# A helical minibinder against AP-2 complex subunit sigma

A phenylalanine on a helix of the target, AP-2 complex subunit sigma, offers its aromatic ring to both helices of a 65-residue minibinder. The rest of the site combines aliphatic side chains, loop backbone and charged residues. All structures and binding effects described here are computed, and none has been measured.

Target sequence: MIRFILIQNRAGKTRLAKWYMQFDDDEKQKLIEEVHAVVTVRDAKHTNFVEFRNFKIIYRRYAGLYFCICVDVNDNNLAYLEAIHNFVEVLNEYFHNVCELDLVFNFYKVYTVVDEMFLAGEIRETSQTKVLKQLLMLQSLE

Starting binder sequence: NKKEYLRLKKAVKRIARAQIKILRKLAEASGGSEEFEKKVDTKVEQITDAAEEILDALKEYFDSQ

Predicted complex (target, then binder):
Amino acid sequence: MIRFILIQNRAGKTRLAKWYMQFDDDEKQKLIEEVHAVVTVRDAKHTNFVEFRNFKIIYRRYAGLYFCICVDVNDNNLAYLEAIHNFVEVLNEYFHNVCELDLVFNFYKVYTVVDEMFLAGEIRETSQTKVLKQLLMLQSLE
Amino acid sequence: NKKEYLRLKKAVKRIARAQIKILRKLAEASGGSEEFEKKVDTKVEQITDAAEEILDALKEYFDSQ
Repeated sequence: MIRFILIQNRAGKTRLAKWYMQFDDDEKQKLIEEVHAVVTVRDAKHTNFVEFRNFKIIYRRYAGLYFCICVDVNDNNLAYLEAIHNFVEVLNEYFHNVCELDLVFNFYKVYTVVDEMFLAGEIRETSQTKVLKQLLMLQSLE
Repeated sequence: NKKEYLRLKKAVKRIARAQIKILRKLAEASGGSEEFEKKVDTKVEQITDAAEEILDALKEYFDSQ
């Protein structure tokens, strides 16, 4: 089960936060800071999985951003790595090679992608084509 | 005047986006120098912040017209 999703830059600025557990604002801020501290010290030799409290963080670095998914310890790591890959690929197709600025100025669309791909802490949609089609349909209504 | 605002807004975003892409390509070509990647990440954040400031200033100007 996914507990939360975070996208952060190296400096620790949050570009996206999705919470599937109920946390108060103080705890959310502590989690954001702790995840940043844990993932940014790791180099390319480290695995993309790290223990985090009673959970684990599955993460990848793309375009200077850390894409992080916090999941239960016993969950399948490869399924969540594939989910991050699919998510980034949708963004790359939609934004024509996504960068940090795209997330800042189009954050509503990025949250739409998250909501299409993930529901109630579960992987919902794995088809990149279906998610992209939904985004393009919503764009045509603007 | 609204057309001019939208045109300038789009131009600011396009310029910032191009600068960021150049910096990311340079980071990739560096062969993974961690010190250089940190410098690039800092510059990308500065460019993003500057773009937000310029867009805020544009909005204030056109709102005052």

The phenylalanine is target F105. Binder helix 1 also runs along target residues F95 to D102, while helix 2 meets target V104, N9 and the basic residues R10, K13 and R61. Each trial makes one swap in the parent sequence, the best binder so far, and is compared with it.

## Helix 2, from the target's arginines to its phenylalanine

Trial 1 makes the swap D41S, and predicted affinity is lower. Binder D41 rests against target R10 and forms salt bridges with both R10 and R61. Serine, short and neutral, only grazes R10, so the loss probably reflects the missing charge pairs.

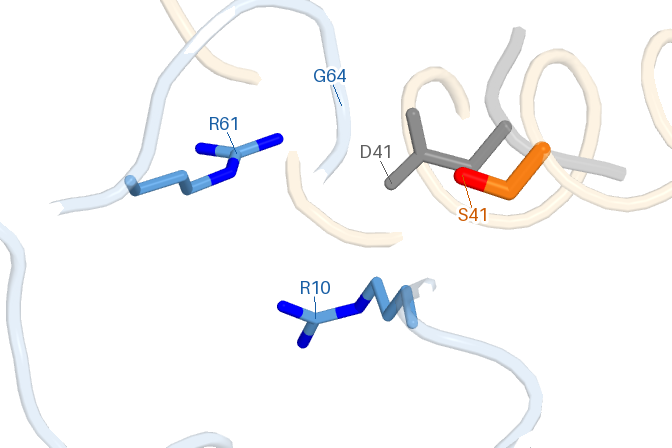
D41S beside target R10, R61 and G64, with the old side chain in gray, the new one in orange and target residues in blue. These views use one predicted model apiece and draw its polar contacts as dashes; some don't hold up in repeat predictions, and the text doesn't count them.

With E37N, in trial 2, predicted affinity is about the same. Binder E37 forms a salt bridge with target R61, which asparagine scarcely reaches. That bridge appears dispensable, perhaps because binder D41 also pairs with this arginine.

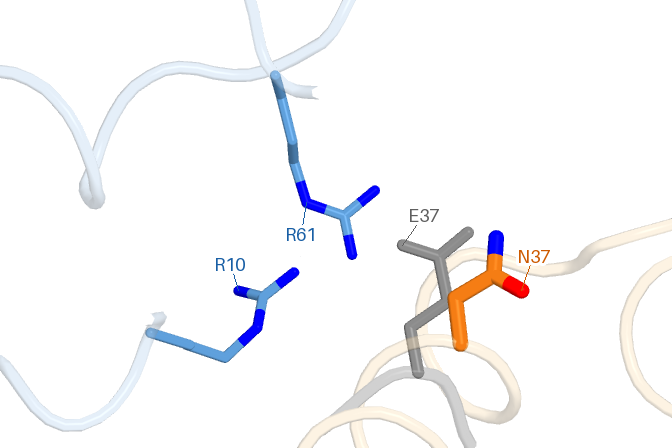
E37N with target R10 and R61.

Trial 3, L55F, leaves predicted affinity essentially unchanged. Leucine and phenylalanine both lie against target F105, and the larger aromatic side chain brings no evident advantage.

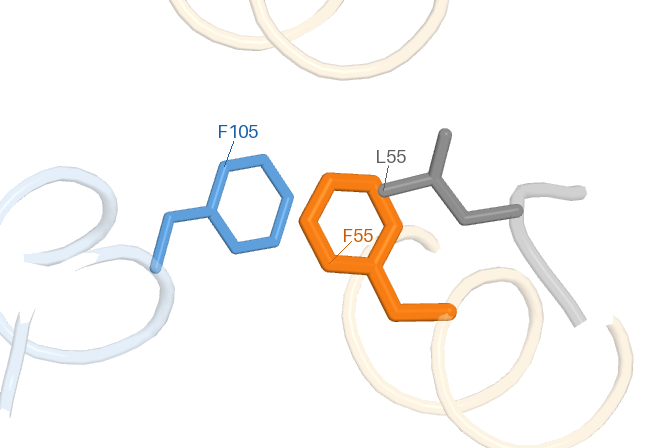
L55F with target F105.

In trial 4, E37Y makes little difference to predicted affinity. Tyrosine trades the salt bridge with target R61 for a glancing contact, again suggesting that this pair contributes little.

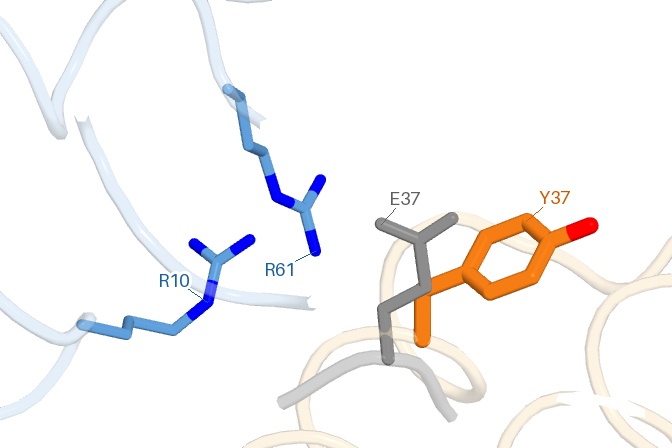
E37Y near target R10 and R61.

Trial 5 introduces T48R, and predicted affinity is far lower. Binder T48 sits against target V104, but the arginine variant cannot be placed reliably, so its contacts are unknown. A long cation plausibly fits poorly between this hydrophobic surface and the target's basic K13 and R15.

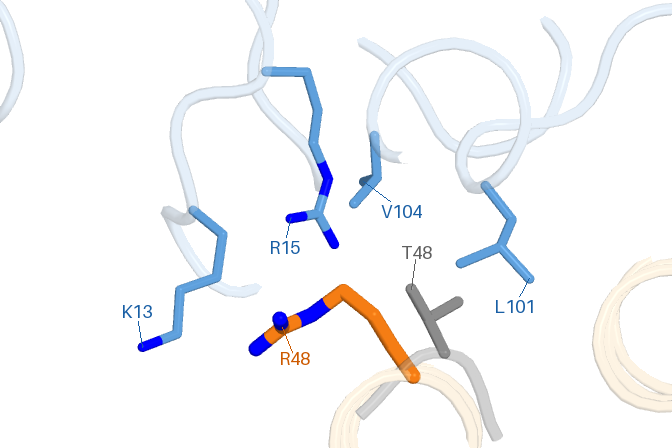
T48R among target K13, R15, L101 and V104.

For E37W, in trial 6, predicted affinity is lower. No dependable model shows what replaces the salt bridge with target R61. Since asparagine and tyrosine give up that bridge without penalty, the bulk of tryptophan is the likelier cause.

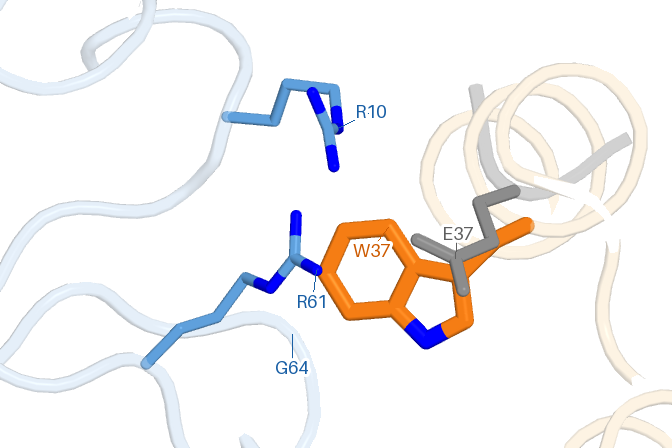
E37W with target R10, R61 and G64.

The swap L55V gives higher predicted affinity in trial 7 and enters the parent sequence. Valine keeps the contact that leucine makes with target F105, and binder A16 and T48 now meet target L101. A smaller side chain may let the helices settle more closely, although each added contact also appears in variants that bring no gain.

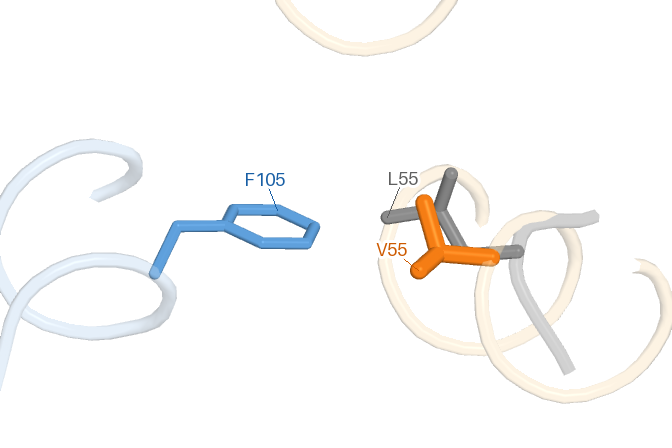
L55V beside target F105.

## The target's loops and the arginine pair

Trial 8, K21R, leaves predicted affinity about level. On helix 1, lysine donates a hydrogen bond to the backbone of target N97, whereas arginine bonds to that of H96. One backbone bond seems to stand in for the other, and the parent sequence keeps lysine.

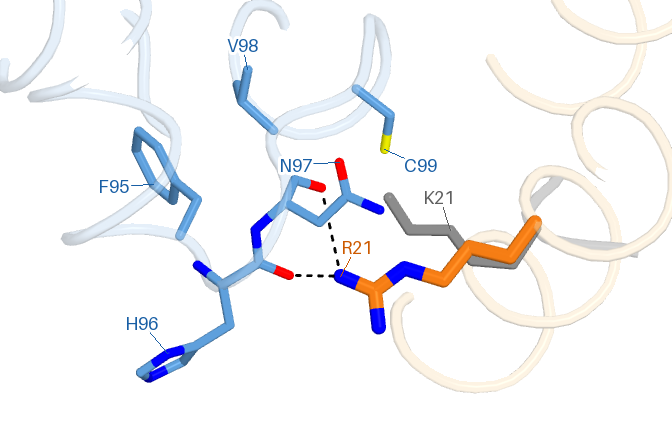
K21R along target F95, H96, N97, V98 and C99.

Predicted affinity is lower with D41N, the swap in trial 9. Asparagine is close to aspartate in size but uncharged, and it lies against target G64 instead of pairing with R10 and R61. The bridge from binder E37 to target R61 and the hydrogen bond from binder E45 to target N9 also disappear. Together with D41S, this points to a need for negative charge.

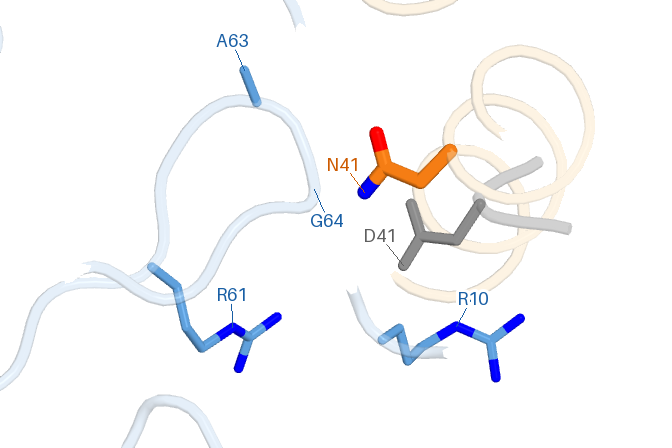
D41N with target R10, R61, A63 and G64.

Trial 10 makes the swap R24M; predicted affinity is far higher, and methionine joins V55 in the parent sequence. On helix 1, arginine touches target A63 and hydrogen-bonds to its backbone. Methionine keeps only the nonpolar contact, while binder R17 and I20 gain contact with target L101 and binder E45 loses its salt bridge with target K13. In the starting model, binder R24 lies near target R61, so removing a positive charge from a basic neighbourhood may outweigh the lost polar bonds.

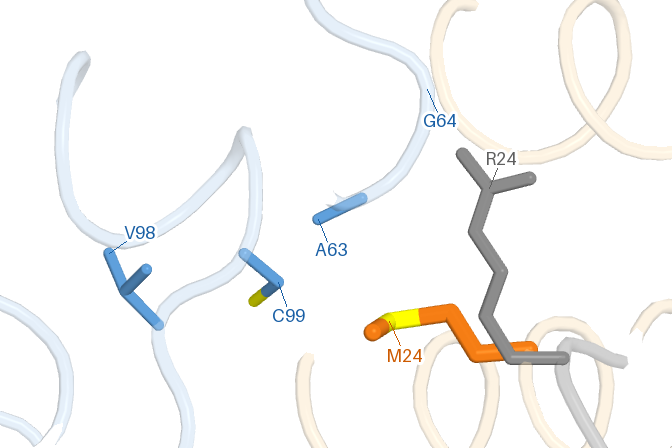
R24M among target A63, G64, V98 and C99.

In trial 11, D41E yields lower predicted affinity. Glutamate preserves the salt bridges with target R10 and R61, but leans on target G64 rather than R10. Charge alone therefore seems insufficient, and the extra methylene may hold the carboxylate in a less favorable geometry.

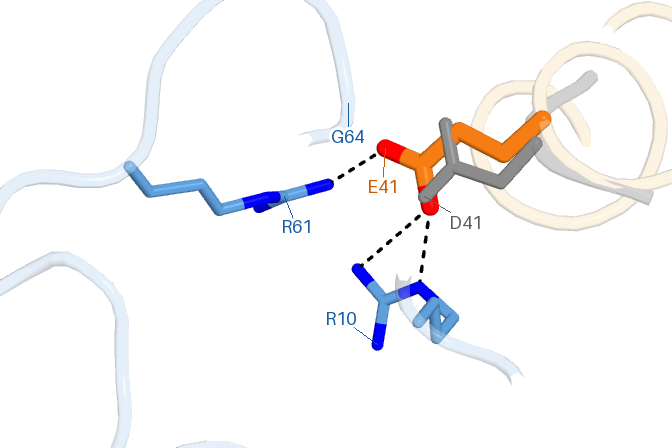
D41E beside target R10, R61 and G64.

With M24W, in trial 12, predicted affinity is far lower. Tryptophan retains the contact with target A63 and reaches C99 as well, but binder R17 and I20 both lose touch with target L101. The rigid indole may prop helix 1 away from a surface that flexible methionine lets it approach.

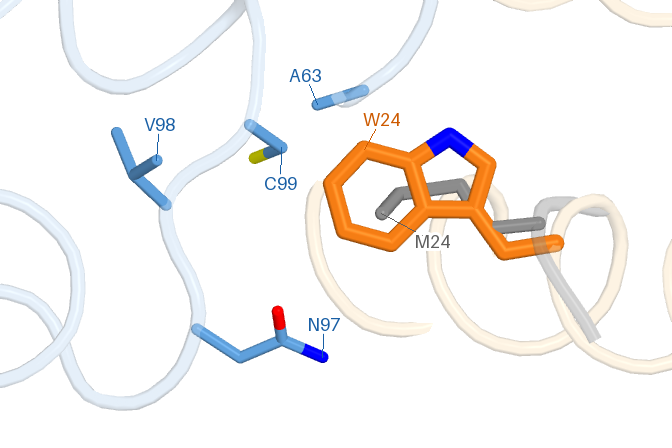
M24W with target A63, N97, V98 and C99.

Predicted affinity hardly moves with K38Q in trial 13. Glutamine lies against target R10 from helix 2, as lysine does, and binder E34 gains a salt bridge with that arginine. The extra pair brings no apparent benefit, and the swap is not carried forward.

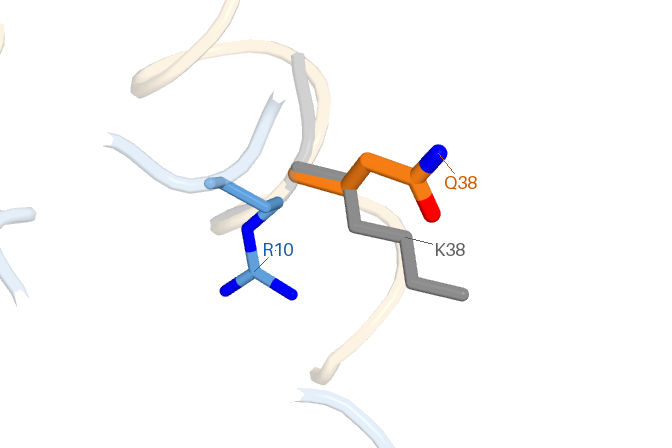
K38Q beside target R10.

Trial 14 introduces D41L, and predicted affinity is far lower. Leucine touches target R10 and G64 but cannot replace the salt bridges with R10 and R61. Binder R17 also loses its hydrogen bond to the backbone of target H96, and binder E45 its bond to target N9. A nonpolar group that covers the arginines without balancing their charge may explain why this swap is especially costly.

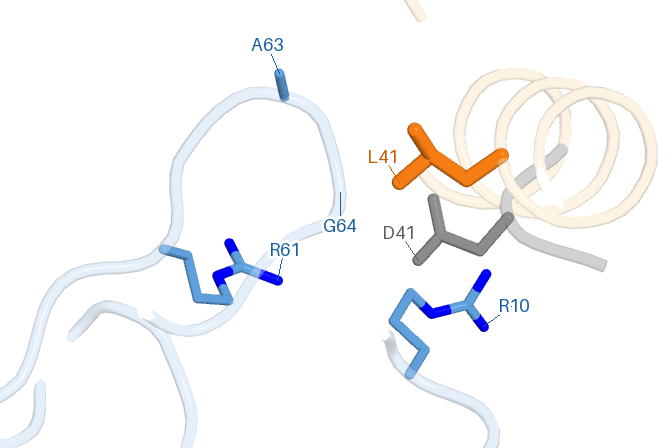
D41L among target R10, R61, A63 and G64.

## The hydrophobic patch and the loop around target N9

In trial 15, the helix 1 swap K13V gives higher predicted affinity and is kept in the parent sequence. Both side chains rest on target F105, and valine may suit the ring better because it offers a compact nonpolar surface with no charge to keep solvated. The contacts themselves do not explain the gain: binder A16 and R17 lose touch with target L101, and binder T48 with target E100.

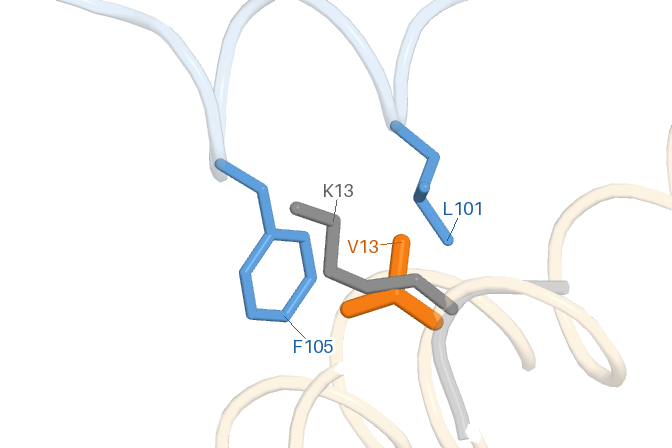
Binder K13V with target L101 and F105.

For E45R, in trial 16, predicted affinity is far lower. On helix 2, glutamate hydrogen-bonds to target N9, whereas arginine merely brushes target N9, A11 and E100. The lost bond and a reversed charge near target K13 and R15 probably both contribute.

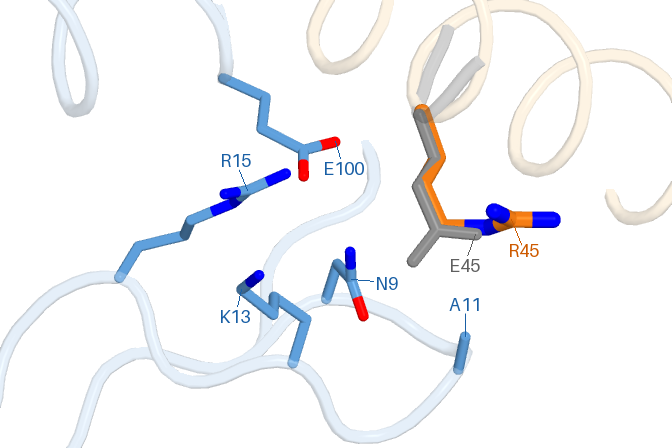
E45R near target N9, A11, K13, R15 and E100.

## The interface as a whole

The best design in the series carries K13V, R24M and L55V. Its predicted affinity is far higher than that of the starting binder, and its interface is modelled with confidence.

Final binder sequence: NKKEYLRLKKAVVRIARAQIKILMKLAEASGGSEEFEKKVDTKVEQITDAAEEIVDALKEYFDSQ

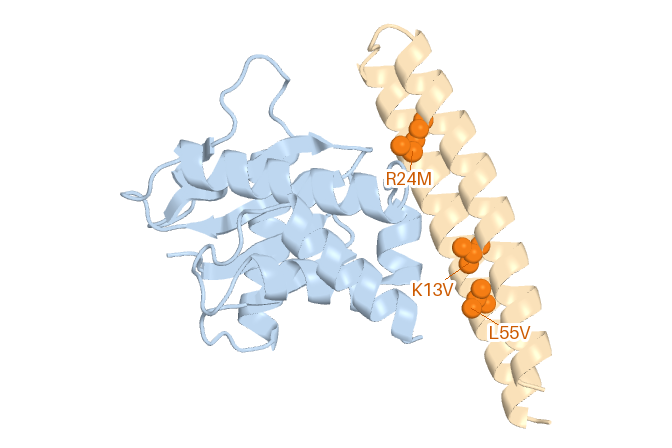
The whole final complex, with the target in pale blue, the binder in pale orange and side chains that differ from the start as orange spheres.

The predictions favor compact nonpolar side chains against the target's hydrophobic patch. Binder V13, A51 and V55 surround target F105, binder T48 meets target L101 and V104, and binder I20 covers target C99 and L101. At binder position 24, methionine is preferred to arginine or tryptophan. It makes no clear contact in the final model, so its value may lie in avoiding charge and bulk.

On the polar side, the predictions favor aspartate at binder position 41, where both its charge and its length appear to suit target R10 and R61, and glutamate at position 45, bonded to target N9. Binder R17 engages the backbone of target F95 to N97 and pairs with D102, while binder D49 pairs with target K13 and R15, although no swap tests either position. Binder positions 21, 37 and 38 tolerate some variation. The changes to avoid, on these predictions, are replacing binder D41, placing arginine at position 45 or 48, and placing tryptophan at position 24 or 37.